A methionine on a helix sits amid a greasy patch of a rhodanese-related sulfurtransferase from Flavobacteriales, with acidic residues and arginines nearby. This is the site for a nanobody design. All structures and binding effects here come from computation, with nothing measured.

The target: MKSLSELINDPATHLIDVREPYEVDEVSVDGAENIPMGDVADELEKFKSMEGNIVVFCRSGGRSASVMQFLQQNGVENVTNGGGYADVQAHQK

The starting nanobody: QVQLQESGGGLVQAGGSLRLSCAASGFTVKRRIMGWYRQAPGKEREFVAAINQLGSTNYADSVKGRFTISRDNAKNTVYLQMNSLKPEDTAVYYCAAGLDDDEDDIDYWGQGTQVTVSS

Backbone model:
Amino acid sequence: MKSLSELINDPATHLIDVREPYEVDEVSVDGAENIPMGDVADELEKFKSMEGNIVVFCRSGGRSASVMQFLQQNGVENVTNGGGYADVQAHQK
Amino acid sequence: QVQLQESGGGLVQAGGSLRLSCAASGFTVKRRIMGWYRQAPGKEREFVAAINQLGSTNYADSVKGRFTISRDNAKNTVYLQMNSLKPEDTAVYYCAAGLDDDEDDIDYWGQGTQVTVSS
């Protein structure tokens, strides 16, 4: 069982930023892929194909909490809410 | 430029129905939390309903079971179906768009449409 810090620093973990592209252009998180929340339902097969753990995050954790619940309800179970982008950055080594 | 244009308001008898529309331009409604708020004279603006980017909905207790929010991405439009209307539903109804689930951080407001429910 991995802590959030261990998940974030594991190179096999999929770090997913669910903010809008212009937000990511202002502040990006190293190693993260941007899949805006509004595209997540359309990208469900992509999430299902991800092997390993998934950490989703946003500005403050609200959007990513909704994304985590949606993914889990649709069979993508290894998803953790990483909170806000600043929280993720604070864990990164 | 971003615009939210409400329509569909009017006068209706208690027990009746109305459907409000909110046509958006300058952004895609699928990329926002879209909501409806209302303000009666002398009252603070209050939350009515919202639909998030994943399609999940939330309602004020006073309208739950009577009002339904929906979204048509092809028309870039959000709707509020209001059934079983009561005189206390009388208000100016505003469409709103926010980026985050924090409804205190509404980025855009419409001009409002009057709904009047007569007894």

Numbering runs sequentially along each chain, without an antibody scheme. In the binder's CDR1 loop, K30 forms a salt bridge with target D42, and R31 with target E20 and D39. In CDR2, N52, Q53 and L54 gather around that methionine, M37. In CDR3, L99, D100 and D105 meet the target arginines R59 and R63. Each round makes swaps in the parent sequence, the best design so far.

Q: Round 1 tries Q53→R/D101→E, in CDR2 and CDR3. What happens?

A: It ranks far worse. Q53 rests on target M37 and D101 on target G62 in the parent sequence, but the variant cannot be placed reliably, so there are no new contacts to explain the drop.

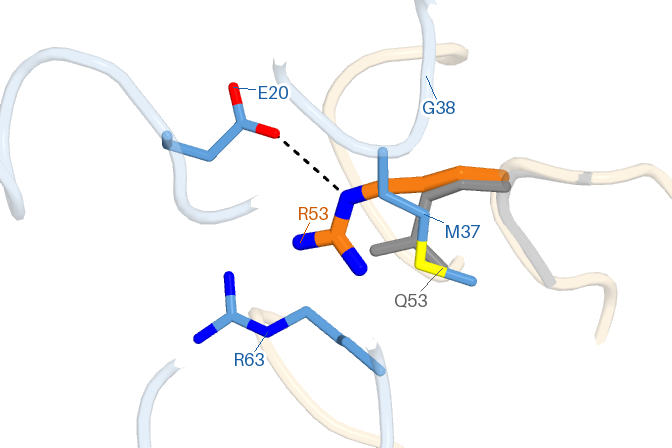
Q53→R beside target E20, M37, G38 and R63, with the old side chain gray, the new one orange and target residues blue. Only one of the repeated predictions is pictured each time, with dashes for its possible hydrogen bonds; a bond that most other predictions lack is treated as absent in the text.

Q: What about Q53→R/D100→E/D101→E in round 2?

A: This is a far poorer predicted binder. D100 normally pairs with target R59 and R63. Glutamate keeps its charge and adds one carbon of reach, yet this combination finds no dependable binding position.

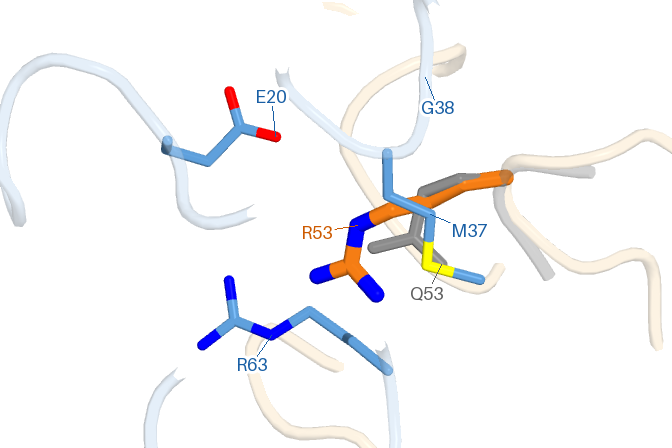
Q53→R with target E20, M37, G38 and R63.

Q: How does round 3 fare with L54→Y/L99→Y?

A: The swaps are expected to hurt badly. L54 nestles among target M37, V40, S66, V67 and F70, while L99 lies against target R63. Tyrosine is bulkier and more polar, which may spoil either fit, but the new complex is too uncertain to tell.

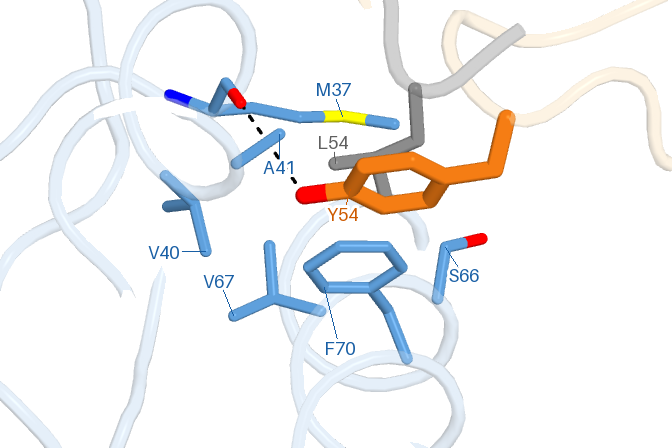
L54→Y among target M37, V40, S66, V67 and F70.

Q: Round 4 combines Q53→R/D101→E/D105→E. Where does it rank?

A: Far worse than the parent sequence. Besides the contacts with target M37 and G62, the swaps put D105's salt bridge to target R59 at stake. No credible pose emerges, and no single swap can be blamed.

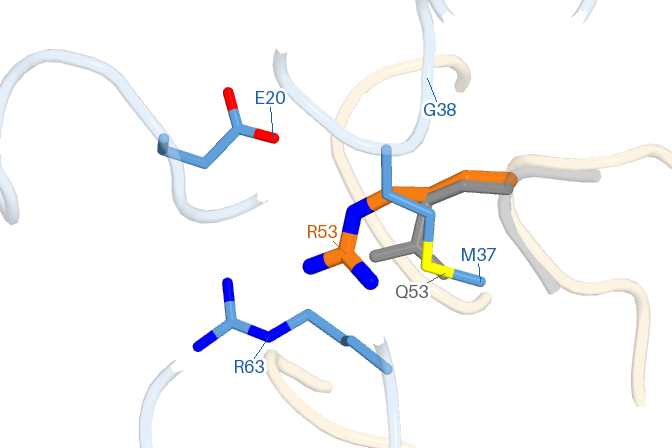
Target E20, M37, G38 and R63 around Q53→R.

Q: What do the neighboring CDR3 swaps L99→Y/D100→Y do in round 5?

A: They make a much poorer predicted binder, with no settled placement. The original pair offers target R63 both a nonpolar surface and a negative charge, and D100 also reaches target R59. Lost charge or crowding by the rings could be responsible.

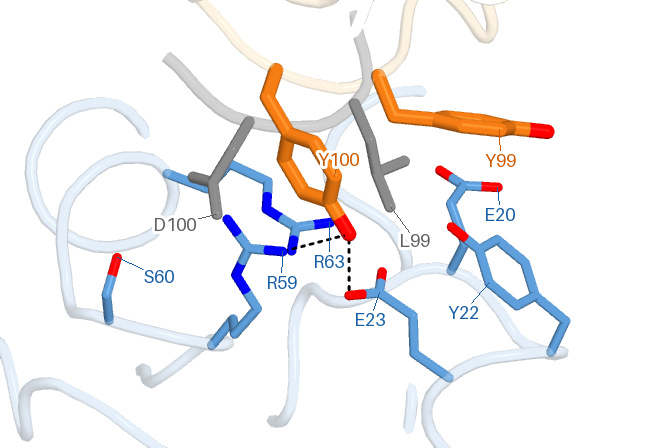
L99→Y/D100→Y near target E20, Y22, E23, R59 and R63.

Q: And L54→F/L99→G in round 6?

A: It ranks far worse, and its docking is unresolved. Phenylalanine enlarges the side chain facing the target's M37 patch, while glycine removes the one that leans on target R63. Glycine may also loosen CDR3, though the effects cannot be separated here.

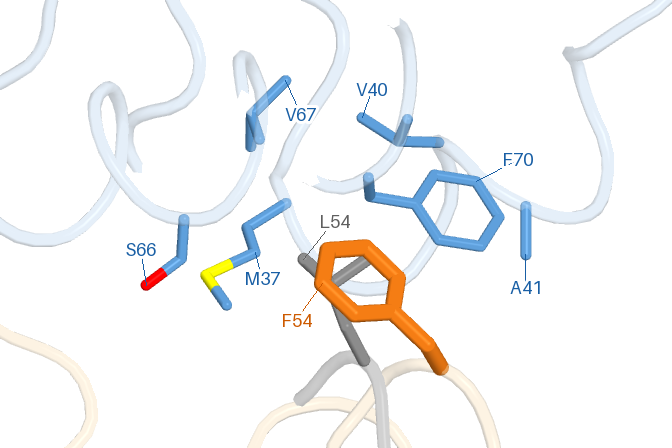
L54→F with target M37, V40, S66, V67 and F70.

Q: Round 7 brings K30→T/N52→L to CDR1 and CDR2. What is the effect?

A: The pair is expected to hurt greatly. Threonine cannot reproduce K30's salt bridge to target D42, and leucine replaces a small polar residue touching target M37. Either might matter, but there is no trustworthy structure to check.

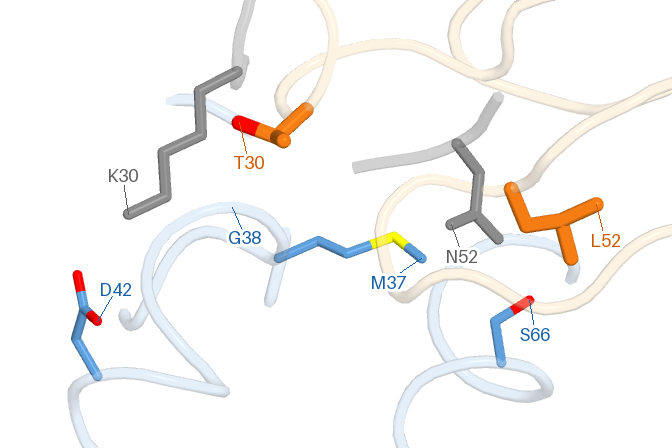
K30→T/N52→L beside target M37, G38, D42 and S66.

Q: How does D100→E/D101→E/I106→V, all in CDR3, compare in round 8?

A: It ranks about the same, so the parent sequence stays. E100 holds the salt bridge to target R63 but lets go of R59, and E101 leaves target G62. Binder position 106 has no lasting contact either way. The two lost contacts therefore seem dispensable.

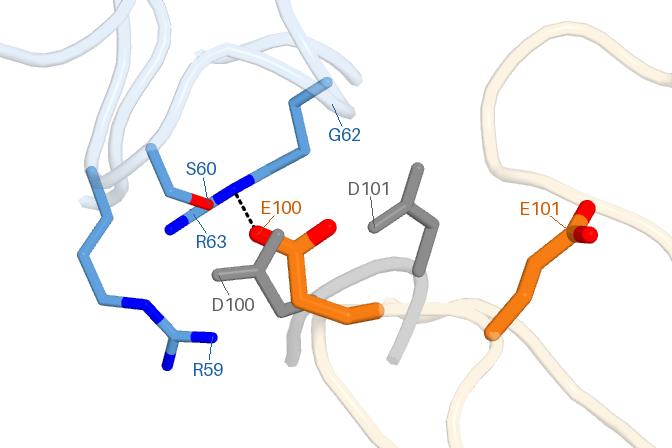
D100→E/D101→E with target R59, S60, G62 and R63.

Q: What comes of L54→F/D100→E in round 9?

A: The result is a poorer predicted binder. F54 touches the same target residues as leucine, and E100 forms a salt bridge with target R63 plus a hydrogen bond to its backbone. However, the bridge from position 100 to target R59 goes, and binder N52 loses target M37. Perhaps the larger ring nudges CDR2 out of its close fit.

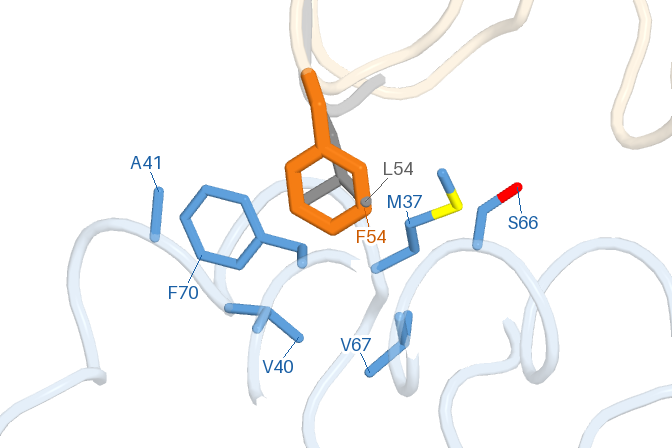
Target M37, V40, S66, V67 and F70 around L54→F.

Q: Round 10 tests R31→L/L54→I. How does it do?

A: It ranks far worse, with no reliable pose. Leucine cannot make R31's salt bridges to target E20 and D39. Isoleucine remains greasy but branches nearer the backbone, which may alter the fit against the target's M37 patch.

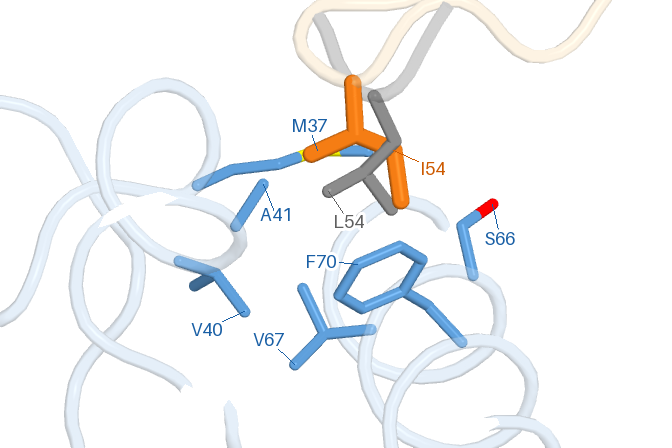
L54→I among target M37, V40, S66, V67 and F70.

Q: What happens with R31→L/L99→Q in round 11?

A: Predicted binding is far poorer, and the geometry is uncertain. Position 31 again offers nothing polar to the target's acids, while a polar amide replaces the leucine along target R63. Both are plausible mismatches.

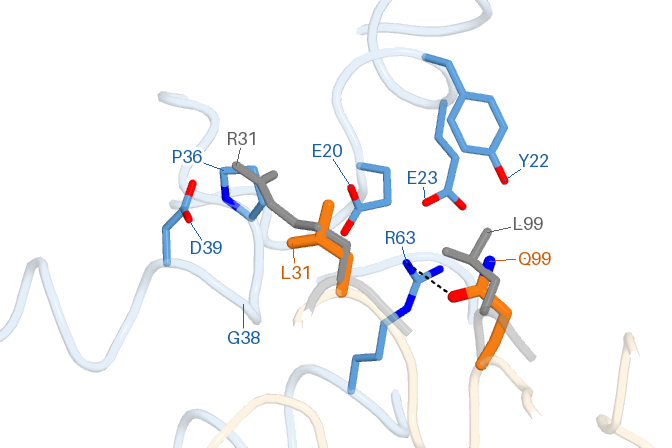
R31→L/L99→Q near target E20, Y22, E23, D39 and R63.

Q: Where does Q53→R/D100→E/D105→E land in round 12?

A: It ranks far worse. The swaps alter a contact with target M37 and lengthen both acids that pair with target R59. That might strain the pairing, but without a dependable complex the cause stays open.

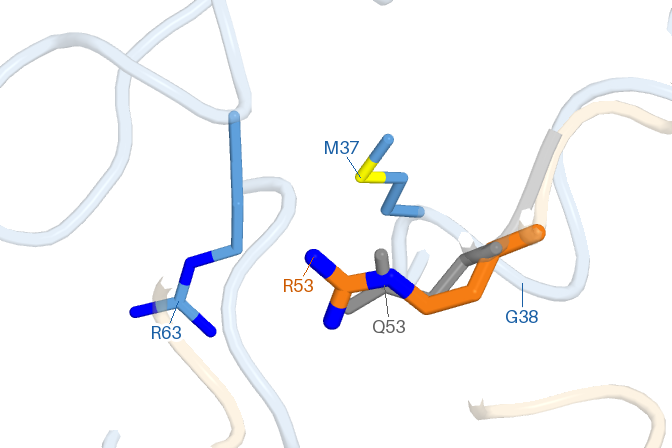
Q53→R beside target M37, G38 and R63.

Q: Round 13 makes R32→G/D100→L, in CDR1 and CDR3. What follows?

A: These swaps are expected to hurt. R32 only grazes target E20 and Y22, and glycine makes no stable contact. L100 lies against target E20 and R63 but forfeits the aspartate's salt bridges. The nanobody shifts: K30 gains a bridge to target D39, while R31 stops packing against target E20 and N52 leaves target M37. The gains apparently fail to cover the losses.

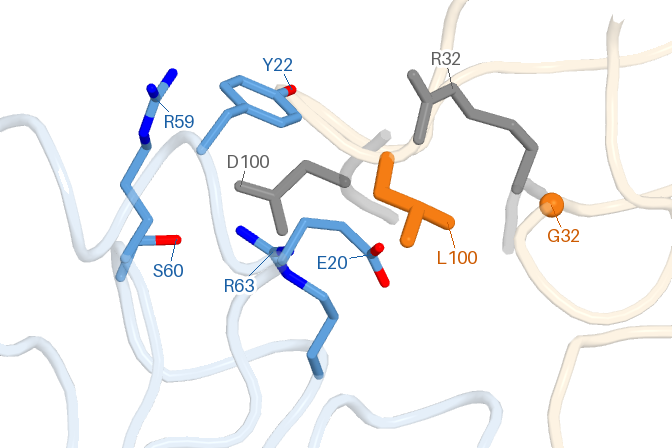
R32→G/D100→L with target E20, Y22, R59 and R63.

Q: How does V29→I/D100→E/D101→E fare in round 14?

A: It ranks better and becomes the parent sequence. E100 lies along target R63 and pairs with its charge, giving up R59, and E101 leaves target G62. Binder N52 gains a hydrogen bond to target S66. Position 29 in CDR1 has no lasting target contact before or after. Since the same glutamates made little difference alongside I106→V, I29 may be helping indirectly, perhaps by adjusting how the loops sit.

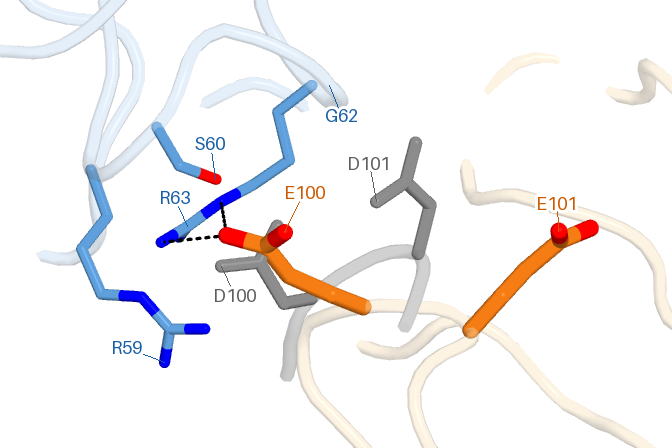
D100→E/D101→E beside target R59, S60, G62 and R63.

Q: What does Q53→R/E103→P do in round 15?

A: It gives a better predicted binder, and both swaps carry forward. R53 keeps glutamine's contacts with target M37 and G38 and adds a salt bridge to target E20, despite sitting near the target's positive R63. E100 now touches target R59, while L54 slips off target S66. Position 103 holds no contact in either form, though proline may stiffen CDR3.

This design differs from round 2's only by I29 and P103. Residues outside the interface thus seem to decide whether the same contact side chains can work together.

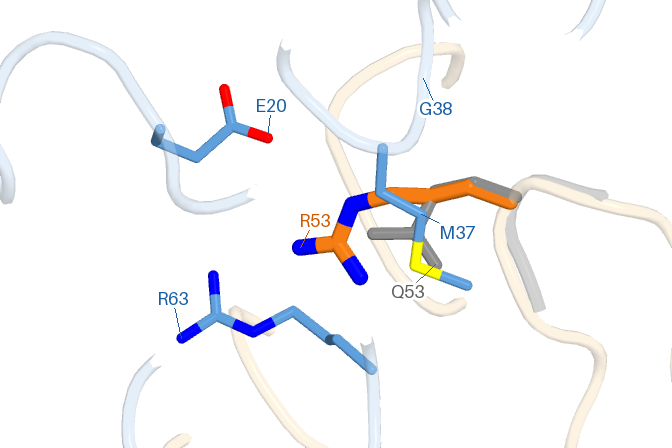
Q53→R near target E20, M37, G38 and R63.

Q: Round 16 applies T28→S/R31→Y in CDR1. What is the outcome?

A: The pair is expected to help, and it joins the parent sequence. R31 had been touching target E20 and forming a salt bridge with D39. Y31 instead lies over target G38 and D39 and hydrogen-bonds to D39. A flat ring plausibly suits the surface a glycine leaves open, while still giving the acid a polar partner, as leucine could not. E100 loses its touch on target R59. Position 28 has no persistent contact, but a contribution from serine cannot be excluded.

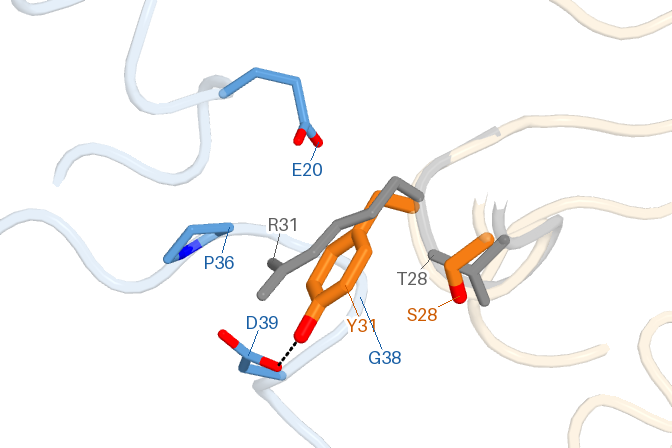
T28→S/R31→Y with target E20, P36, G38 and D39.

Q: How about K30→W/Y31→H in round 17?

A: It ranks far worse and has no clear binding position. In the parent sequence, K30 rests on target G38 and bridges to D39 and D42. Tryptophan removes that charge, and histidine shortens the ring's reach next door, so CDR1 probably matches this acidic helix less well.

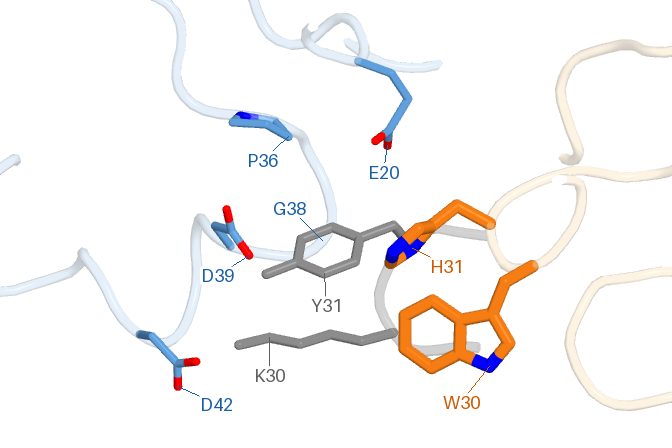
K30→W/Y31→H beside target E20, P36, G38, D39 and D42.

Q: What results from N52→R/R53→Q/E100→L in round 18?

A: A far poorer predicted binder, whose placement is doubtful. The swaps remove the charges behind R53's bridge to target E20 and E100's to target R63. They also put a long arginine where N52 fits against target M37 and S66. Any of these could contribute.

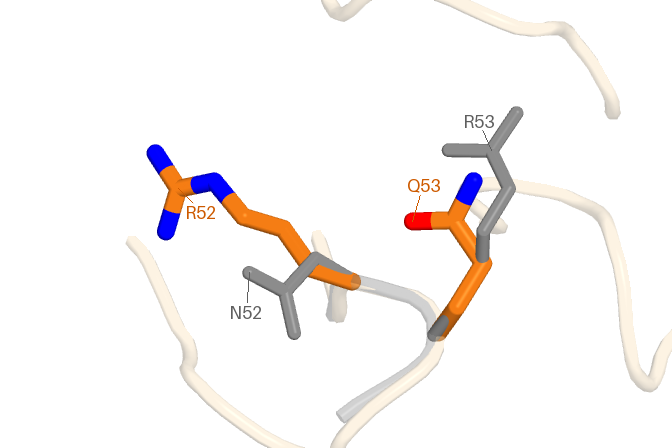
N52→R/R53→Q with the old binder laid onto the new pose, and no target residue close enough to draw.

Q: Round 19 tries Y31→V/L54→Q. How does it compare?

A: The swaps are expected to hurt severely, and no convincing complex forms. Valine lacks the ring and hydroxyl that Y31 presents to target G38 and D39. Glutamine brings a polar group to the position facing target M37, V67 and F70, where burying it is likely costly.

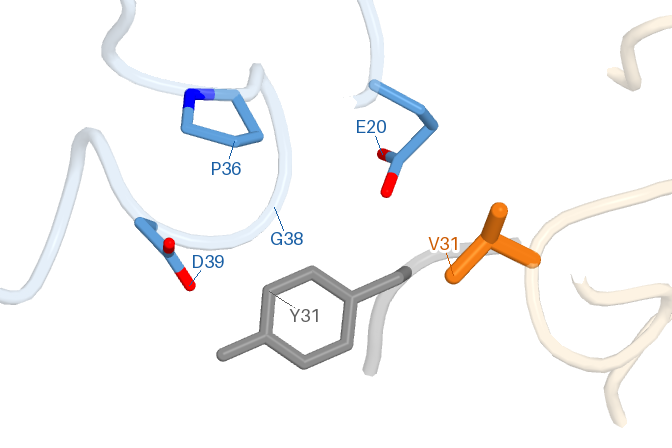
Y31→V with target E20, P36, G38 and D39.

The best design is the one from round 16, which ranks far better than the start and carries T28→S/V29→I/R31→Y/Q53→R/D100→E/D101→E/E103→P.

Its sequence: QVQLQESGGGLVQAGGSLRLSCAASGFSIKYRIMGWYRQAPGKEREFVAAINRLGSTNYADSVKGRFTISRDNAKNTVYLQMNSLKPEDTAVYYCAAGLEEDPDDIDYWGQGTQVTVSS

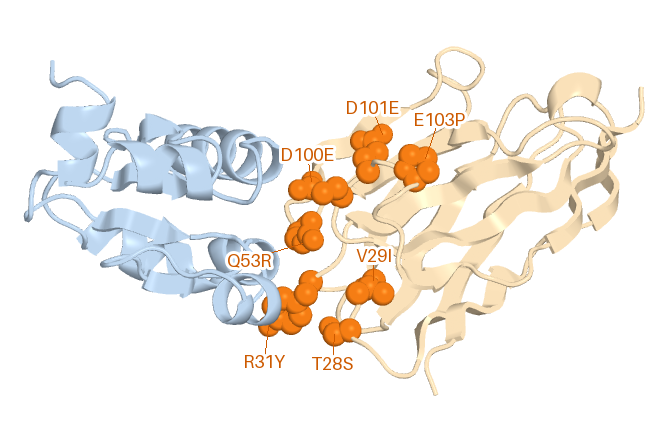
The whole final complex, with the target pale blue, the binder pale orange and side chains that differ from the start as orange spheres.

So what does this target want? At its greasy patch of M37, V67 and F70, the predictions favor leucine at binder position 54, with a small polar N52 touching target M37 and bonding to S66. Along the target helix bearing G38, D39 and D42, they favor a positive K30 and a hydrogen-bonding ring, Y31. Binder R53 can reach target E20, but it appears in an improved design only alongside I29 and P103. For the target's arginines, they favor an acid at binder position 100 facing R63 and D105 facing R59, with the nonpolar L99 against target E23 and R63.

The predictions disfavor combinations that replace binder L54, L99 or N52, lengthen D105, strip the charge from position 30 or 100, or put a purely aliphatic side chain at 31. Because the swaps always come in groups, these preferences are best used together, with the supporting loop residues kept in place.